# Tuning a minibinder against a Streptomyces DUF7848 protein

The target is a DUF7848 domain-containing protein from Streptomyces, and the sequence used here may be just one domain of it.

Target sequence: MTRSVMRFVPYKTAQDVTAAPTYEAVCVSGDVEDCGEESGQWLTPHPVEVWMRAHRADTGHGRFRRAFVDYAEVGRAE

The binder is an 82-residue helical miniprotein.

Starting sequence: GIIQRIMRRFVNFKKMLNAVESIEEVERMMEMMEEFMEEEEEMIEEMDEEDEEEKEEIKIIMADFKEFTERKFKLKEKKFKD

The site centres on a target loop, E38 to T44, and the helix after it, which presents H46, P47, V50, W51 and A54. The binder meets this surface with its first and third helices. Every structure and outcome here is computed rather than measured.

Each variant adds mutations to the best design so far, initially the starting sequence, and they are kept only if predicted binding improves.

## 1. K14→T and I23→V

Would K14→T with I23→V be expected to raise or lower binding relative to the starting design?

Prediction: Lower it, most likely.

K14, on the binder's first helix, hydrogen-bonds to the backbone of target Q41 and rests against target W42. The much shorter threonine does neither, which probably outweighs a new contact between binder F68 and target T22. Position 23, on the second helix, has no lasting contact with the target in either form.

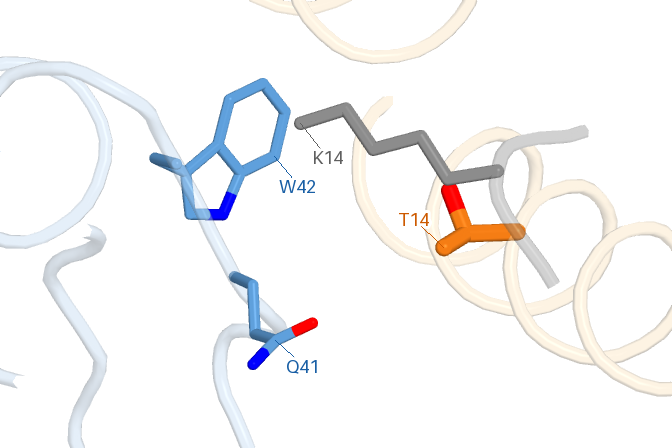
K14→T beside target Q41 and W42, with the old side chain in gray, the new one in orange and target residues in blue. The close-ups each come from a single predicted structure, whose polar contacts are dashed; the discussion ignores those that don't recur across predictions.

## 2. K14→T and E57→D

What is the predicted net effect on binding of K14→T with E57→D?

Prediction: Essentially none.

Threonine again gives up the lysine's contacts. On the third helix, aspartate 57 keeps the glutamate's salt bridge to target R53 while adding a hydrogen bond to target H46 and packing against target V50. Those additions may offset the loss at position 14.

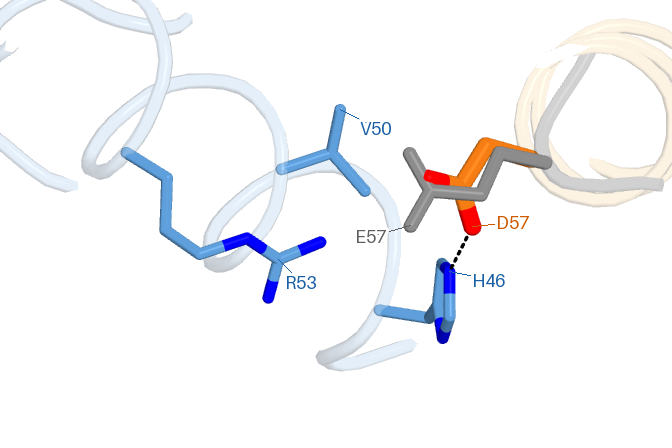
E57→D with target H46, V50 and R53.

## 3. R9→K and K14→T

Do R9→K and K14→T make the modelled binder stickier?

Prediction: No, less sticky.

Neither arginine nor lysine at position 9 engages the target steadily, while threonine 14 loses hold of target Q41 and W42. Binder E57 gains a hydrogen bond to target H46, but binder R71 leaves target A20. Losing K14 is again the likeliest cost.

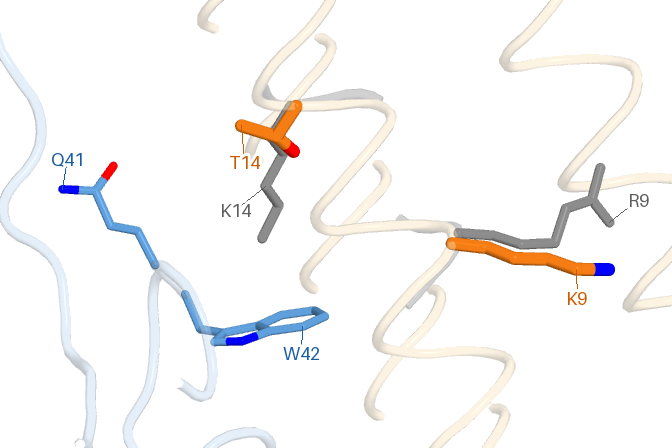
R9→K and K14→T, shown with target Q41 and W42.

## 4. K14→W, I60→S and F68→D

Is the computed effect of K14→W, I60→S and F68→D on affinity positive, negative or null?

Prediction: Roughly null.

Tryptophan trades the lysine's hydrogen bond for broad packing along target G40, Q41 and W42. On the third helix, serine 60 only grazes target H46, where isoleucine sat snugly. Aspartate 68 stays against target L43 and bonds to its backbone, while binder D64 lets go of that residue. Gains and losses seem to cancel.

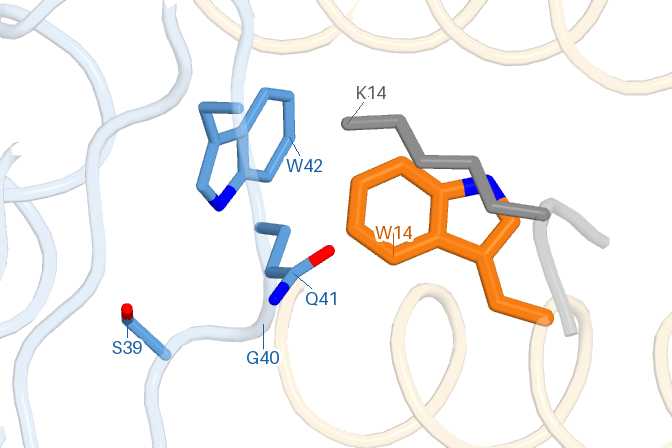
K14→W with target S39, G40, Q41 and W42.

## 5. I60→R, F65→G and E67→W

Is the variant with I60→R, F65→G and E67→W predicted to bind more strongly?

Prediction: No, it appears to bind far more weakly.

Beforehand, I60 contacts target H46, E67 contacts target L43, and F65 just brushes target W42. Afterwards, the binder cannot be placed reliably, so its contacts are unknown. Replacing a large aromatic with flexible glycine could destabilize the third helix, though any of these mutations may contribute.

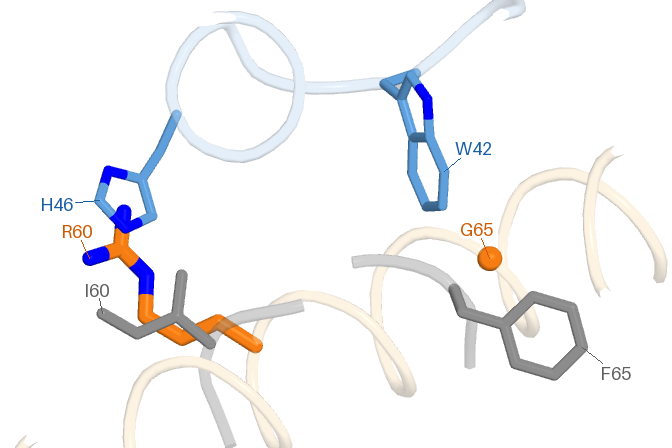
I60→R and F65→G with target W42 and H46.

## 6. I60→T and R71→E

Should we expect I60→T with R71→E to raise or lower binding?

Prediction: Lower it, most likely.

Threonine still meets target H46, though with less hydrophobic surface than isoleucine offers. R71 lies against target A20, whereas the shorter, oppositely charged glutamate hardly reaches target T18 and A20. Thinner packing at either position could explain the drop.

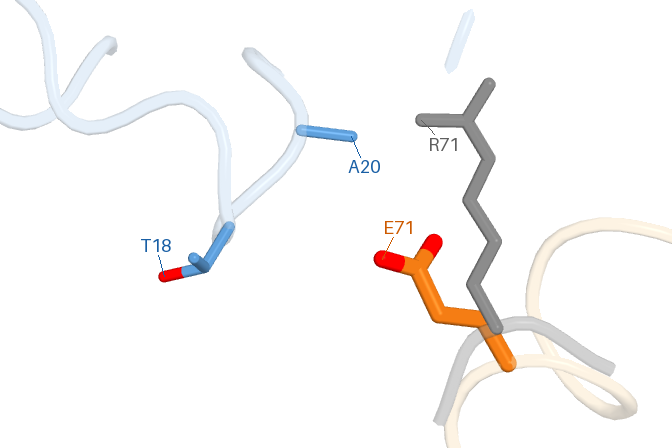
R71→E with target T18 and A20.

## 7. V11→A, K14→T and R71→K

What net change in binding is expected from V11→A, K14→T and R71→K?

Prediction: A net loss.

Each side chain gets smaller. The originals hold target G40 (V11), target Q41 and W42 (K14) and target A20 (R71), but their replacements make only glancing contacts. Binder F68 picks up target T22, apparently too little to compensate.

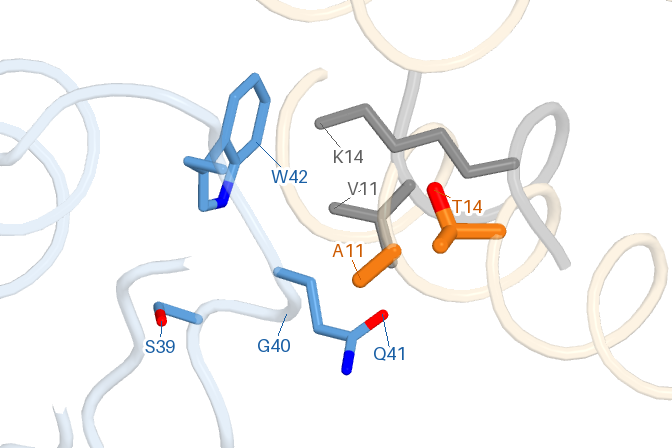
V11→A and K14→T with target S39, G40, Q41 and W42.

## 8. Q4→L and V11→K

Are Q4→L and V11→K predicted to make the binder stickier?

Prediction: Yes, stickier.

Both sit on the first helix. Where glutamine 4 touches only target A54, leucine spreads across target W51, A54 and D58, plausibly covering more nonpolar surface. Lysine 11 keeps valine's contact with target G40 and is long enough to hydrogen-bond to the backbone of target E38. Either or both could account for the gain, and both are carried forward in the new best design so far.

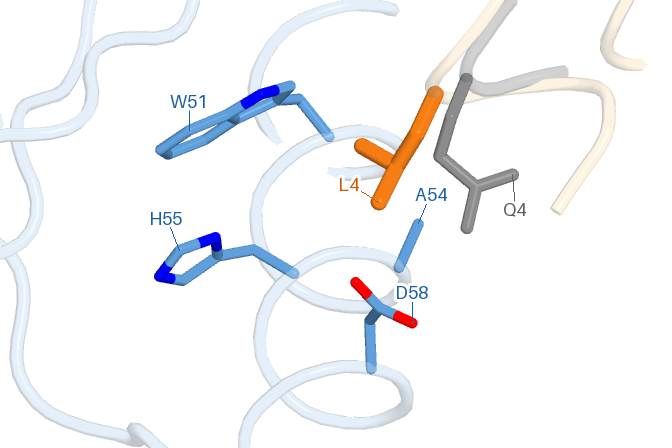
Q4→L with target W51, A54, H55 and D58.

## 9. K14→M, E57→D and I60→M

Do K14→M, E57→D and I60→M have a positive, negative or null effect on predicted affinity?

Prediction: About null.

Methionine 14 cannot supply the lysine's hydrogen bond to target Q41. Aspartate 57 stays against target V50 and exchanges the salt bridge to target R53 for a hydrogen bond to target H46, a residue that methionine 60 contacts as isoleucine does. As in variant 2, a gain at 57 may balance a loss at 14.

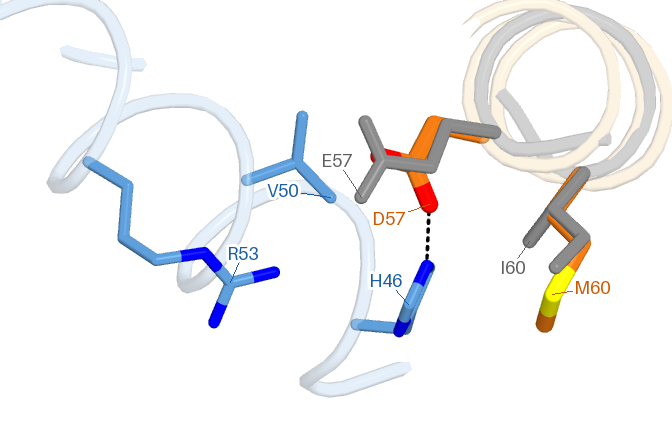
E57→D and I60→M with target H46, V50 and R53.

## 10. E57→D, I60→K and D64→Q

Is stronger binding predicted with E57→D, I60→K and D64→Q?

Prediction: No, it appears much weaker.

D64, on the third helix, nestles against target W42, L43 and P47, and hydrogen-bonds to the backbone of target L43 and T44 and to the T44 side chain. Glutamine keeps all of this, lysine 60 still meets target H46, and aspartate 57 bonds to that histidine, so the contacts do not explain the fall. Perhaps the loop's backbone amides prefer a compact, charged acceptor, or lysine is a poor fit at 60.

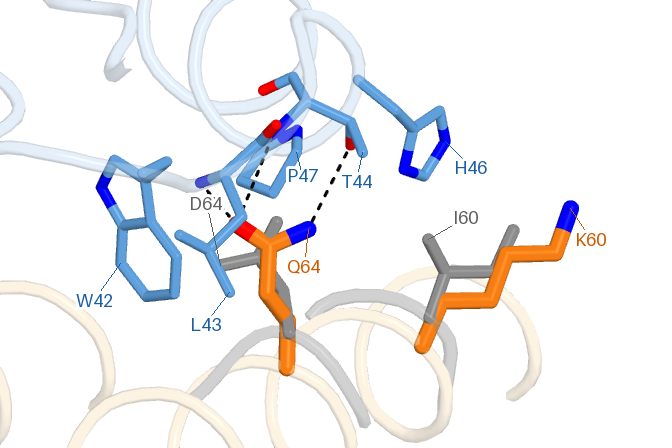
D64→Q and I60→K with target W42, L43, T44, H46 and P47.

## 11. M7→F and D64→E

Would M7→F with D64→E be expected to raise or lower binding?

Prediction: Lower it, most likely.

Phenylalanine keeps methionine's contacts with target W42, P47 and W51 and adds target V50. Glutamate preserves aspartate's hydrogen bonds. However, binder L4 loses target W51, and binder K11 loses target E38 and G40. Despite some new contacts elsewhere, the bulkier pair may nudge the first helix out of place.

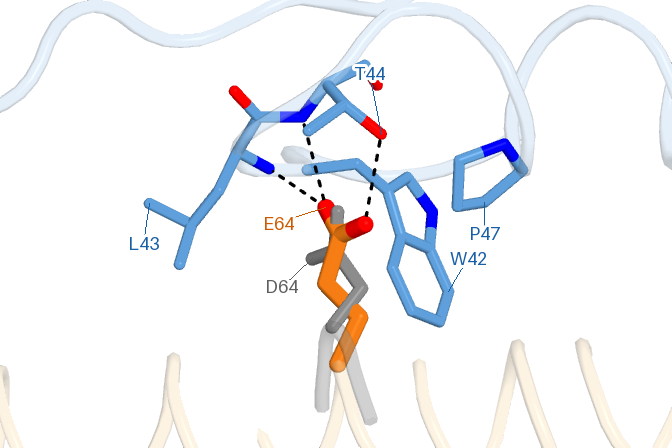
D64→E with target W42, L43, T44 and P47.

## 12. M7→Q and F65→D

What is the net effect on modelled binding of M7→Q with F65→D?

Prediction: A large net loss.

No dependable arrangement of the complex emerges. Glutamine replaces a methionine lying against target W42, P47 and W51, and aspartate puts a charge in place of an aromatic ring. Since F65 hardly contacts the target, its role may be to support the binder's own fold, which would also fit variant 5.

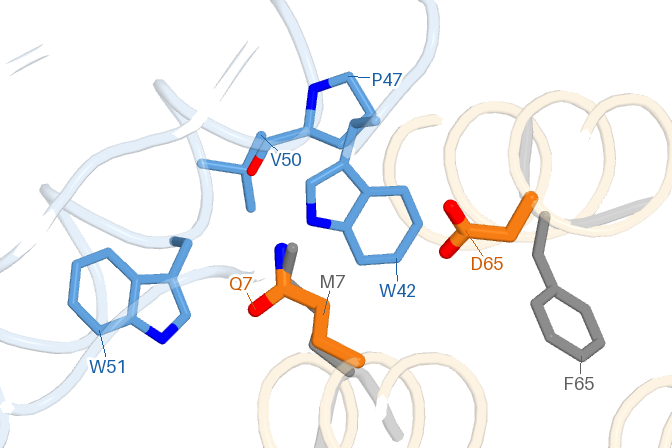
M7→Q and F65→D laid onto the earlier design's pose, with target W42, P47, V50 and W51.

## 13. M7→E, E57→I and F68→Y

Should M7→E, E57→I and F68→Y make the modelled binder stickier?

Prediction: No, about equally sticky.

Glutamate 7 loses target P47 but stays against target W42 and W51. Isoleucine 57 keeps target V50 without the salt bridge, and tyrosine 68 adds a hydrogen bond to target Q41. Binder K11 also settles against target E38 and S39. That a charge is tolerated at 7 here hints that F65→D is the bigger problem in variant 12.

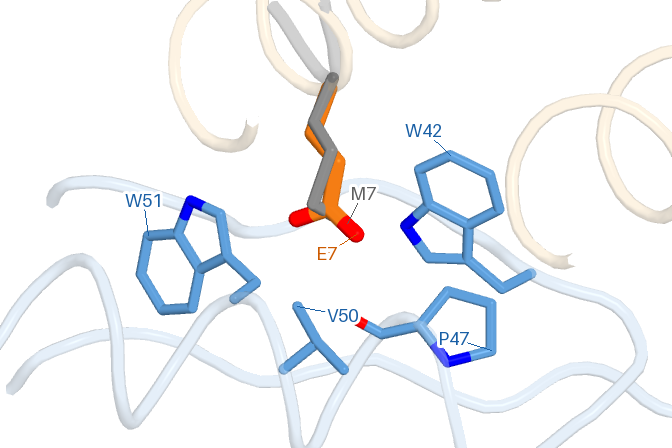
M7→E with target W42, P47, V50 and W51.

## 14. F68→Y and R71→H

Is the expected effect of F68→Y and R71→H on affinity positive, negative or null?

Prediction: Null, or close to it.

Tyrosine remains against target L43 and turns phenylalanine's packing with target Q41 into a hydrogen bond. Histidine gives up arginine's contact with target A20 and bonds to the backbone of target T18. These look like even trades, perhaps because the new bonds replace ones to water.

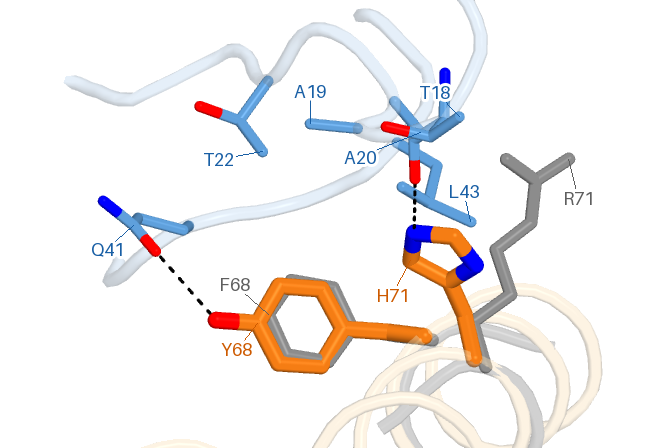
F68→Y and R71→H with target T18, A20, Q41 and L43.

## 15. D64→E and E67→A

Is the variant carrying D64→E and E67→A predicted to bind more tightly?

Prediction: No, it appears to bind far more weakly.

Glutamate 64 retains the hydrogen bonds to the loop but stops packing against target L43, which alanine 67 also scarcely reaches. Binder I60 loses target H46 as well. Uncovering the target's leucine may compound the cost of a longer side chain at 64.

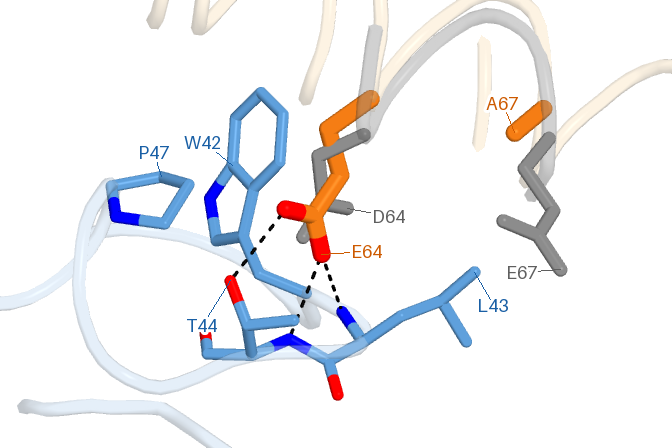
D64→E and E67→A with target W42, L43, T44 and P47.

## 16. F10→V and I61→E

Are F10→V and I61→E expected to raise or lower binding?

Prediction: Lower it sharply, most likely.

F10 leans on target W42 from the first helix, while I61 fits against target W42, P47 and V50 from the third. The variant has no trustworthy placement to inspect. Burying a charge in this hydrophobic patch is a plausible cause, though shrinking F10 may add to it.

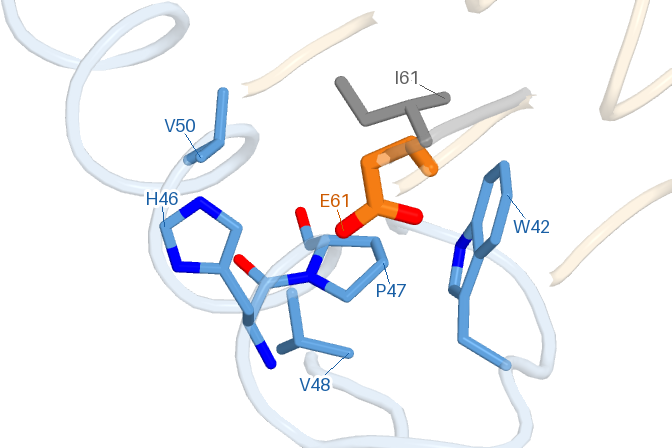
I61→E laid onto the earlier design's pose, with target W42, H46, P47 and V50.

## 17. L4→K and E67→F

What net effect on binding is computed for L4→K with E67→F?

Prediction: A net loss.

Lysine 4 forms salt bridges with target E37 and D58 and a hydrogen bond to target H55, but abandons leucine's contact with target W51. Phenylalanine 67 only skims target L43, which glutamate lies against. Exposed salt bridges often contribute little in water, and here they may not repay the lost packing.

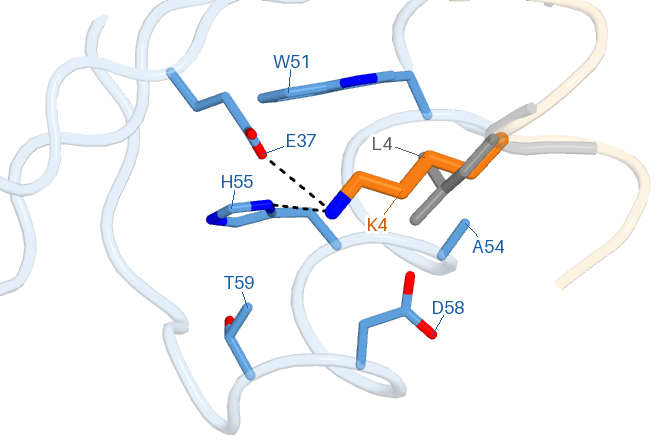
L4→K with target E37, W51, A54, H55 and D58.

## 18. E57→Y, D64→H and R71→K

Are E57→Y, D64→H and R71→K expected to give a stickier binder?

Prediction: No, a much less sticky one.

Histidine 64 still bonds to the side chain of target T44 but loses the backbone bonds to target L43 and T44, probably the main cost. In addition, tyrosine 57 lacks the salt bridge to target R53, position 71 shifts from target A20 to L43, and binder K11 loses its bond to target E38.

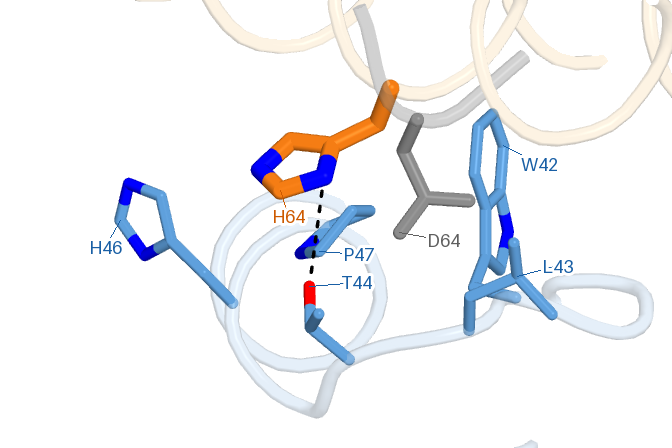
D64→H with target W42, L43, T44, H46 and P47.

## 19. G1→S, F10→M and E57→D

Is the modelled effect of G1→S, F10→M and E57→D on affinity positive, negative or null?

Prediction: Positive.

Serine 1, at the binder's tip, lightly brushes target A54 and D58, where glycine makes no lasting contact. Methionine 10 takes over phenylalanine's place against target W42. Aspartate 57 keeps target V50 and swaps the salt bridge to target R53 for a hydrogen bond to target H46. A benefit from aspartate would fit variants 2 and 9, but it is never tested alone. All three mutations are kept.

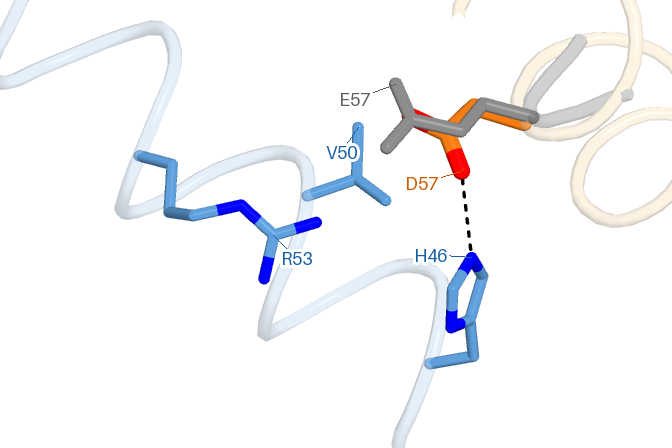
E57→D with target H46, V50 and R53.

## The best design

Variant 19 is the best overall, carrying G1→S, Q4→L, F10→M, V11→K and E57→D. It is predicted to bind far better than the starting design, and its interface is modelled with confidence.

Final sequence: SIILRIMRRMKNFKKMLNAVESIEEVERMMEMMEEFMEEEEEMIEEMDEEDEEEKEDIKIIMADFKEFTERKFKLKEKKFKD

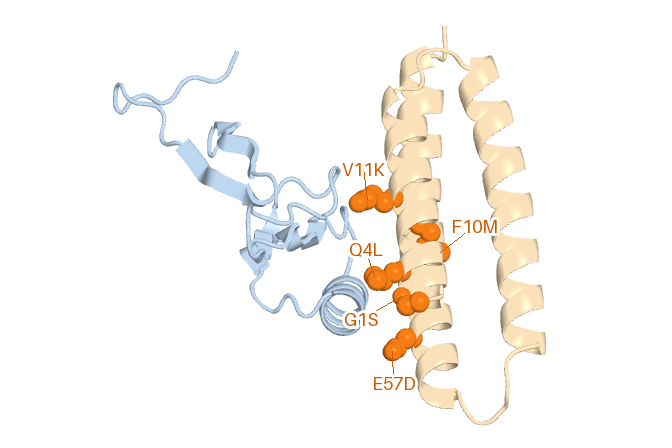
The final complex, with the target in pale blue, the binder in pale orange and side chains that differ from the start as orange spheres.

## What this target wants from a binder

Because the mutations come in groups, preferences at single positions are inferences. The predictions favor hydrophobic cover for target W42, P47, V50 and W51, supplied by binder I3, L4, M7, M10 and I61. Beside it, they favor aspartate at binder position 64, bonded to target L43 and T44. Every variant that replaces it fares worse, even with glutamate.

Around this core, the predictions favor lysines at binder positions 11 and 14, long enough to reach the target loop's backbone, and aspartate at 57 facing target H46. Binder I60, E67, F68 and R71 complete the packing, with some latitude: methionine at 60, tyrosine at 68 and histidine at 71 all appear in variants with little predicted change.

The predictions argue against shortening binder K14, putting a charge at 61, replacing F65 with glycine or aspartate, or giving up packing on target W51 and L43, even in exchange for extra salt bridges.